Side-chain changes in a nanobody against a Gp16 family protein

The target, a Gp16 family phage-associated protein from Paraburkholderia: MPLKTLEEVREEFNRYGVSVSSWANQHRIPRNIVSGVLQGRLKGKRGHAHNAAVLLGLKDGVVNREDAHGPASDEVQAEKNG

The starting nanobody: QVQLVESGGGMVQPGGSLRLSCAASGFTFSLYSMSWVRRAPGKGPEWVSVILHSGSTTLYADSVKGRFTISRDNAKNTLYLQMNSLKPEDTALYYCARGAPLQPRLDYWGQGTQVTVSS

Computed backbone of the complex, before any changes:
């Protein structure tokens, strides 16, 4: 499947009425990192920026969730829209 | 309830043409990218083509580029695949599939329509 462009992904947020904050919270990625990826400011090489880029379809890769799932796995209410 | 129903498959000789249709219901069709995916006997799924929500942008697998044309009619909630210059290797079950919002995956699939190209 072809990768998405930043323009396509930004337009999807608008078309589906999904805020960057809501998307970031759903995927347990800090909002500022998701915003940085969407602005082209973060390259998405490692960590949360890599995970955001992969989850948005901007990059091929494997999401590395072990680092993101530490103590936060106890906060069940954030996962209601999964 | 999301439903995708493919039709237009059949048996055709090499070099022939077929047009597949996919009737969509249960969602706002014009908001979603749509794909065709095929599964040949004994093989895994192969992505064939995608069309963005407005119909203005299309992409194709190299194996079908120049022979297949994806299109959509958002007023009729219908996705199409025009298949020309068909080859025996195009023999497969062809699925209509919907692109998941803000994710690199297909979230709903139809039952498929069989295309058989016999030499």
């Amino acid at each position: 499947m072809p990768l998405k462009t930043l323009e396509e992904v930004r337009e999807e947020f608008n078309r589906y009425g999904v805020s960057v904050s809501s998307w970031a919270n759903q995927h347990r990625i800090p909002r500022n990192i998701v915003s940085g990826v969407l602005q082209g400011r973060l390259k998405g090489k490692r960590g949360h920026a890599h995970n955001a880029a992969v989850l948005l379809g901007l990059k091929d890769g494997v999401v590395n969730r072990e680092d993101a799932h530490g103590p936060a796995s106890d906060e069940v209410q954030a996962e209601k829209n999964g | 309830q999301v439903q995708l129903v493919e039709s237009g498959g059949g048996m055709v000789q090499p070099g022939g043409s077929l047009r597949l249709s996919c009737a969509a219901s249960g969602f706002t069709f014009s908001l979603y990218s749509m794909s065709w995916v095929r599964r040949a006997p004994g093989k895994g799924p192969e992505w064939v083509s995608v069309i963005l929500h407005s119909g203005s942008t299309t992409l194709y697998a190299d194996s079908v580029k120049g022979r297949f044309t994806i299109s959509r009619d958002n007023a009729k909630n219908t996705l199409y695949l025009q298949m020309n210059s068909l080859k025996p290797e195009d023999t497969a079950l062809y699925y209509c599939a919907r692109g998941a919002p803000l994710q690199p995956r297909l979230d709903y699939w139809g039952q498929g329509t069989q295309v058989t190209v016999s030499s």

The target site includes helical residues from Glu8 to Tyr16, Trp23 and Val54 to Leu56, plus loop residues Met1, Pro2, Lys4, Val18 and Gly57. Numbering is sequential along each chain, and residues belong to the binder unless attributed to the target.

Nothing here is measured: structures and outcomes alike come from computer prediction. Each candidate is compared with the baseline, the best design so far, which is initially the starting nanobody.

1. Problem: How does S33W stack up against the baseline on binding?
Solution: It is predicted to fall behind. Ser33, in CDR1, has no steady contact with the target, and the tryptophan candidate cannot be placed with confidence. The large ring may be hard to accommodate. Ser33 stays.

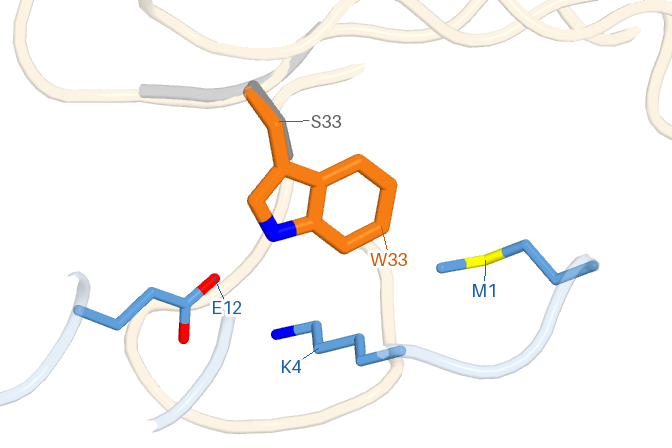
S33W overlaid on the earlier pose, with the old side chain gray, the new one orange, and target Met1, Lys4 and Glu12 blue. Only one of the repeated predictions is pictured each time, with dashes for its possible hydrogen bonds; a bond that most other predictions lack is treated as absent in the text.

2. Problem: Suppose L102M is introduced. What happens to binding?
Solution: It is expected to weaken. Leu102, in CDR3, nestles against target Glu12, Phe13, Val18 and Trp23 and has a backbone hydrogen bond with that glutamate. Methionine yields no reliable pose, suggesting that this largely hydrophobic patch prefers a branched side chain to a longer, flexible one. Leu102 stays.

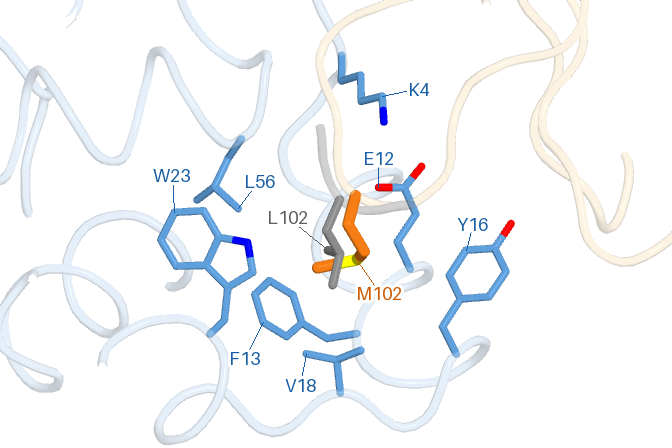
L102M among target Glu12, Phe13, Val18 and Trp23.

3. Problem: Is binding enhanced by L31D?
Solution: No, predicted binding is diminished. Leu31, in CDR1, lies against target Arg15 and forms backbone hydrogen bonds with target Arg15 and Tyr16. Aspartate could in principle pair with the arginine, but the pose becomes uncertain, perhaps because nonpolar contact matters more here. Leu31 is kept.

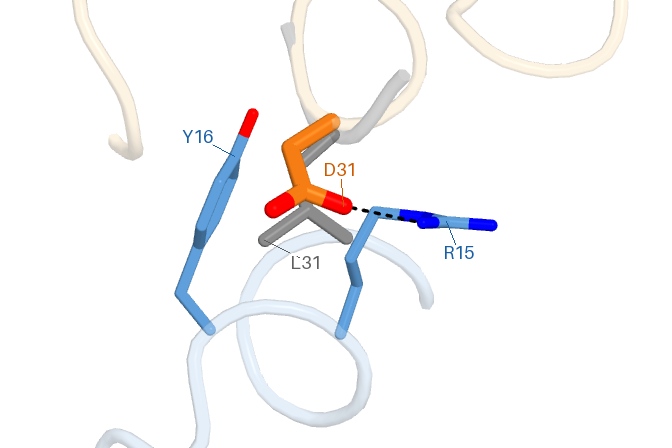
L31D beside target Arg15 and Tyr16.

4. Problem: I need a binder at least as good as the baseline. Does Q103V clear that bar?
Solution: No, it is predicted to fall short. Gln103, in CDR3, has a backbone hydrogen bond with target Lys4, while valine gives no dependable arrangement. Branching close to the backbone may restrict the loop's shape. The change is dropped.

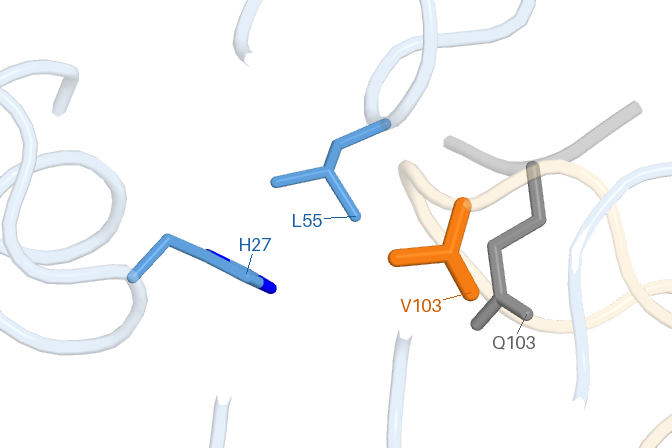
Q103V near target His27 and Leu55.

5. Problem: Would you expect H53E to destabilise the complex?
Solution: Yes, the modelled complex is less stable. His53, in CDR2, rests against target Arg15 and hydrogen-bonds to it. Glutamate offers a complementary charge, yet no clear pose emerges, so charge may be a poor substitute for the ring. His53 remains.

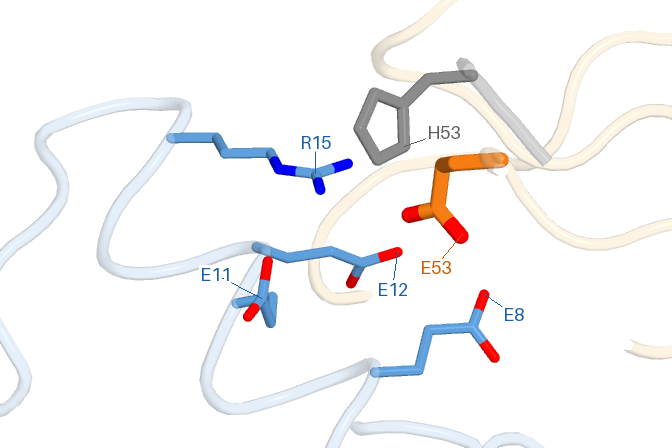
H53E with target Glu8, Glu11, Glu12 and Arg15.

6. Problem: Can you tell me if S33H compromises binding?
Solution: Yes, computed binding is compromised. Ser33 has no lasting target contact to lose, but histidine leaves the binder's placement in doubt. Together with the tryptophan result, this suggests little room for a ring. Serine is retained.

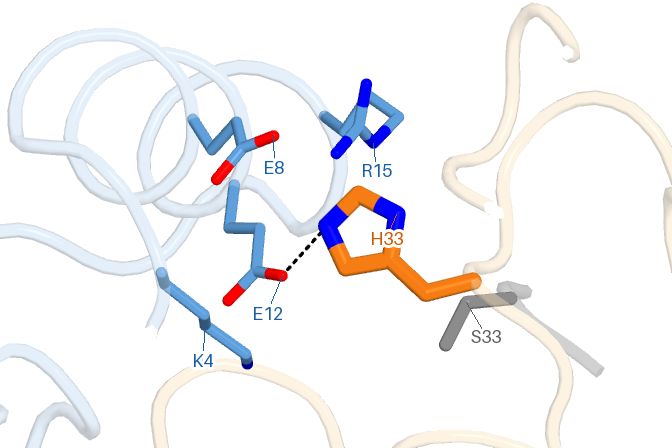
S33H with target Lys4, Glu8, Glu12 and Arg15.

7. Problem: How does L106Y compare with the baseline?
Solution: It trails in predicted binding. Leu106, in CDR3, sits against target Met1, a natural pairing of nonpolar side chains. Tyrosine gives no trustworthy pose, possibly because it is bulkier and more polar. Leu106 stays.

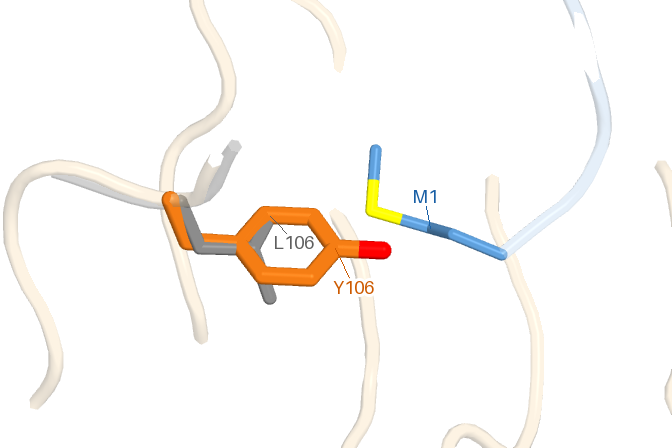
L106Y overlaid on the earlier pose beside target Met1.

8. Problem: Suppose the binder carries A100D. What happens to binding?
Solution: It is expected to weaken. Ala100, in CDR3, only grazes target Lys4. Aspartate adds a negative charge on a short side chain, and the complex can no longer be modelled confidently. The contacts do not explain why. The baseline is unchanged.

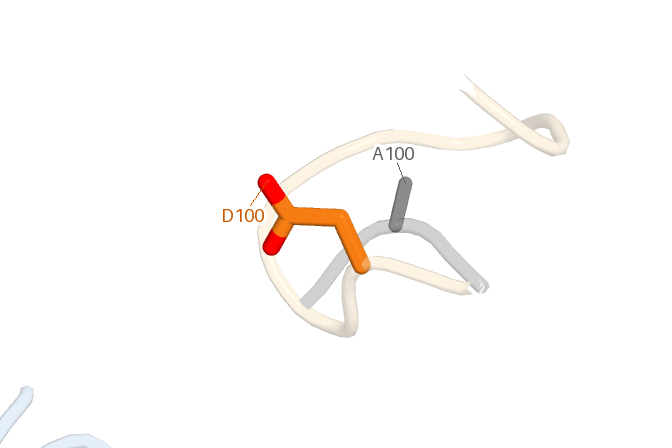
A100D overlaid on the earlier pose, with no target residue close enough to draw.

9. Problem: Does Q103G enhance binding?
Solution: Yes, predicted binding is enhanced. Glycine keeps the backbone hydrogen bond with target Lys4, so that bond does not need the glutamine side chain. Elsewhere, His53 loses its hydrogen bond to target Arg15. Glycine's small size and backbone freedom may let CDR3 settle more comfortably, which would also fit the valine result. Q103G becomes the baseline.

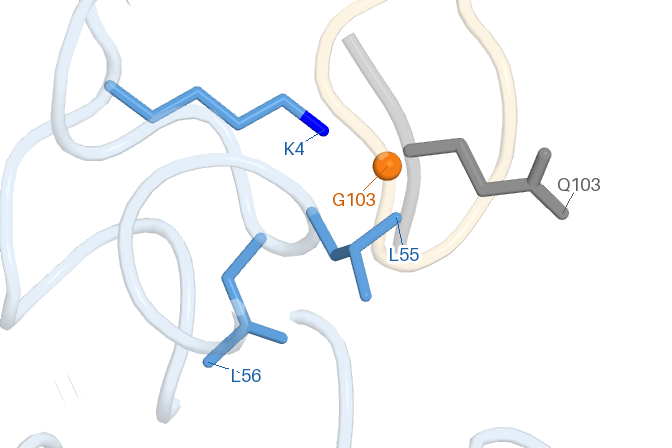
Q103G near target Lys4, Leu55 and Leu56.

10. Problem: I need to match the baseline or better. Does V50L manage that?
Solution: Yes, it is predicted to surpass it. In the baseline, Val50 of CDR2 just brushes target Pro2, whereas leucine makes equally light contact with target Met1. The longer nonpolar side chain may fit better beside the target's N-terminus, though such faint contacts hardly explain the gain. The baseline is now Q103G+V50L.

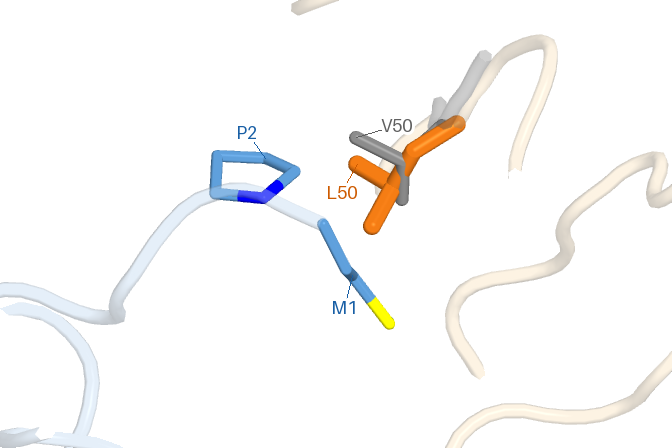
V50L beside target Met1 and Pro2.

11. Problem: Would you expect G103R to destabilise the complex?
Solution: Yes, the predicted loss of stability is large. Arginine preserves the backbone hydrogen bond with target Lys4 and adds a hydrogen bond to target His27. An extra contact need not help: the added bulk or reduced loop freedom probably costs more. Gly103 stays.

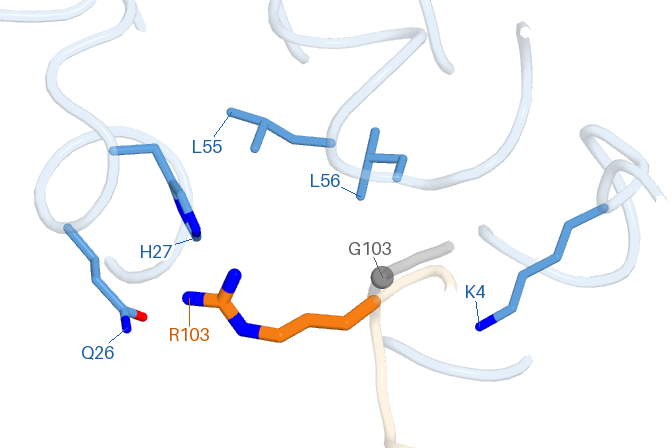
G103R with target Lys4, Gln26, His27, Leu55 and Leu56.

12. Problem: Does G103Y compromise binding?
Solution: Yes, computed binding suffers severely. Tyrosine also retains the backbone hydrogen bond with target Lys4, but Ala100 loses the one it makes with that lysine in the current baseline. A large side chain at 103 may disturb the surrounding loop. Glycine is kept.

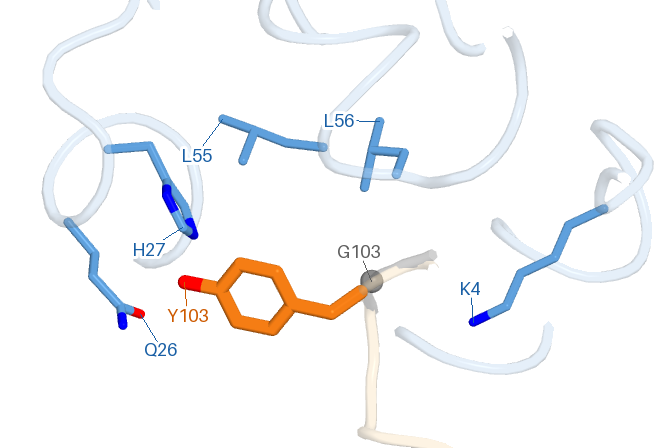
G103Y with target Lys4, Gln26, His27, Leu55 and Leu56.

13. Problem: How does H53A stack up against the baseline?
Solution: It is far behind in predicted binding. His53 still leans on target Arg15 in the baseline, and trimming it to alanine leaves no convincing pose. Since glutamate also fares poorly, while Q103G gains despite losing the histidine's hydrogen bond, the ring's packing seems to be what counts. His53 stays.

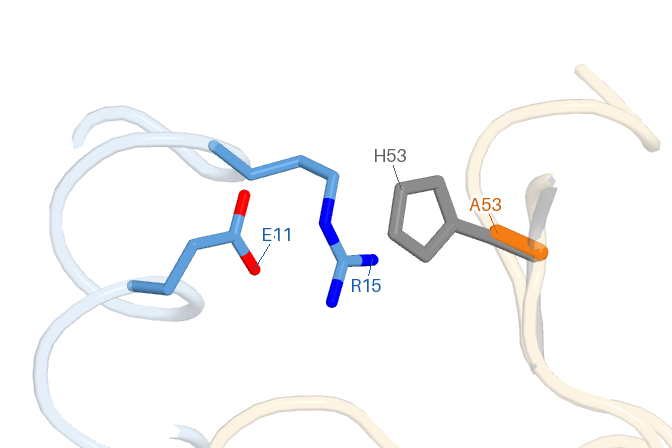
H53A overlaid on the earlier pose near target Glu11 and Arg15.

14. Problem: Suppose L31E is introduced. What becomes of binding?
Solution: It is expected to weaken sharply. Leu31 provides packing against target Arg15 and backbone hydrogen bonds with target Arg15 and Tyr16, whereas the glutamate candidate cannot be reliably positioned. Both acidic replacements do worse, pointing to a need for nonpolar surface. Leu31 remains.

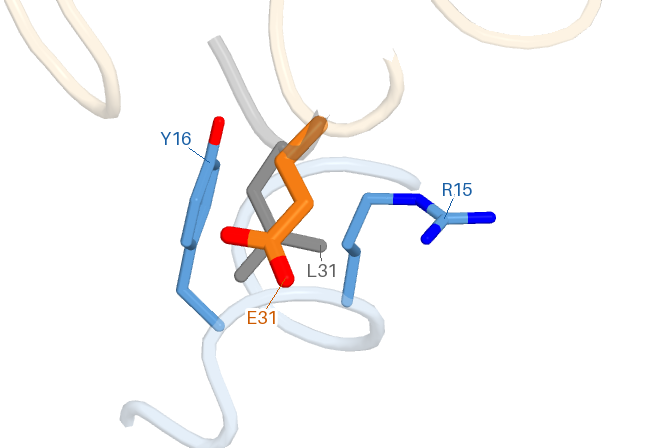
L31E beside target Arg15 and Tyr16.

15. Problem: Is binding enhanced by P104T?
Solution: No, predicted binding is greatly diminished. Proline and threonine at this CDR3 position both contact target Gly57, but with threonine Ala100 loses its backbone hydrogen bond with target Lys4. Proline's ring may hold the loop in a shape that supports that bond. Pro104 is retained.

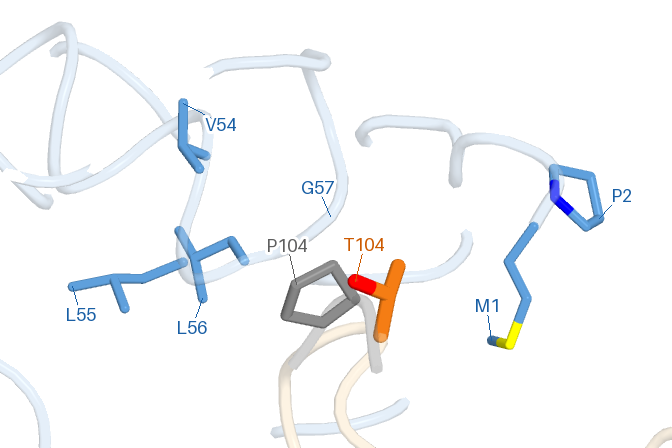
P104T with target Met1, Pro2 and Val54 to Gly57.

16. Problem: I need a binder no weaker than the baseline. Does A100E clear that bar?
Solution: Yes, it is predicted to surpass it. Like alanine, glutamate has a backbone hydrogen bond with target Lys4, so the contacts leave the gain unexplained. No salt bridge appears, and charge alone cannot account for both this result and the setback with aspartate. Side-chain length may matter, but so may the different baselines on which the two acids are tried. A100E is carried forward.

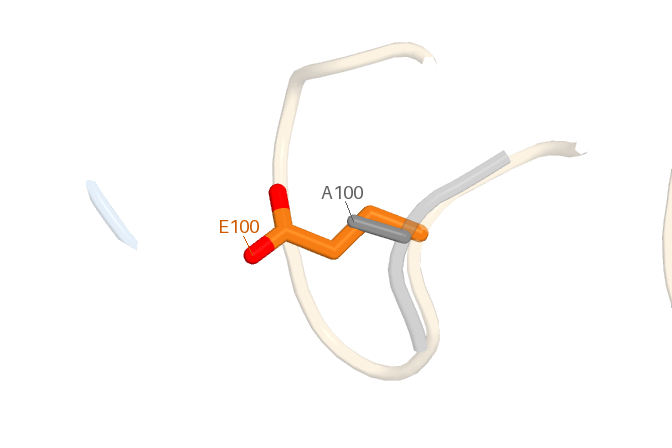
A100E, with no target residue close enough to draw.

The best design overall is V50L+A100E+Q103G. Its predicted binding ranks far above that of the start, and its interface is modelled with moderate confidence.

Its sequence: QVQLVESGGGMVQPGGSLRLSCAASGFTFSLYSMSWVRRAPGKGPEWVSLILHSGSTTLYADSVKGRFTISRDNAKNTLYLQMNSLKPEDTALYYCARGEPLGPRLDYWGQGTQVTVSS

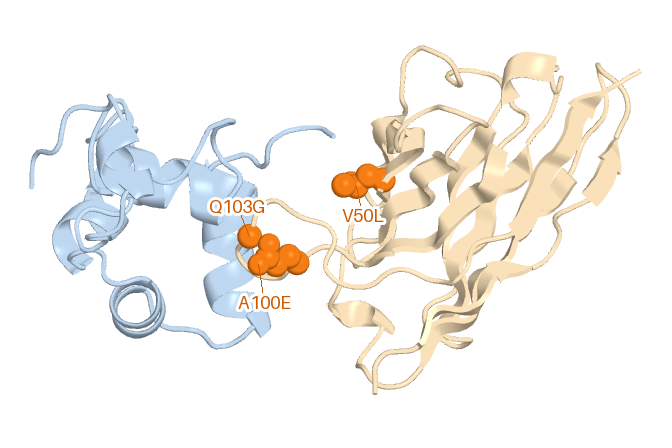
The whole final complex, with the target pale blue, the binder pale orange and the side chains changed by V50L+A100E+Q103G as orange spheres.

The predictions favor an interface centred on CDR3. Leu102 supplies a branched hydrophobic side chain against target Phe13, Val18 and Trp23, with backbone hydrogen bonds to target Glu12 and Trp23. Glu100 and Gly103 engage target Lys4 through backbone hydrogen bonds, and the loop appears to prefer flexible glycine at 103 beside rigid Pro104, which meets target Leu55 in the final model.

Around this core, the predictions favor nonpolar Leu31 and the ring of His53 against target Arg15, and leucines at 50 and 106 near target Met1. Tyr32 and Pro101 contact target Tyr16, while Trp47 and Leu59 meet the target's N-terminus, though these four positions are untested.

The predictions disfavor rings at 33 and 106, acids at 31 and 53 despite the nearby target arginine, and alanine at 53. They also argue against methionine at 102, branched or bulky side chains at 103, threonine at 104 and, at least in the starting design, aspartate at 100.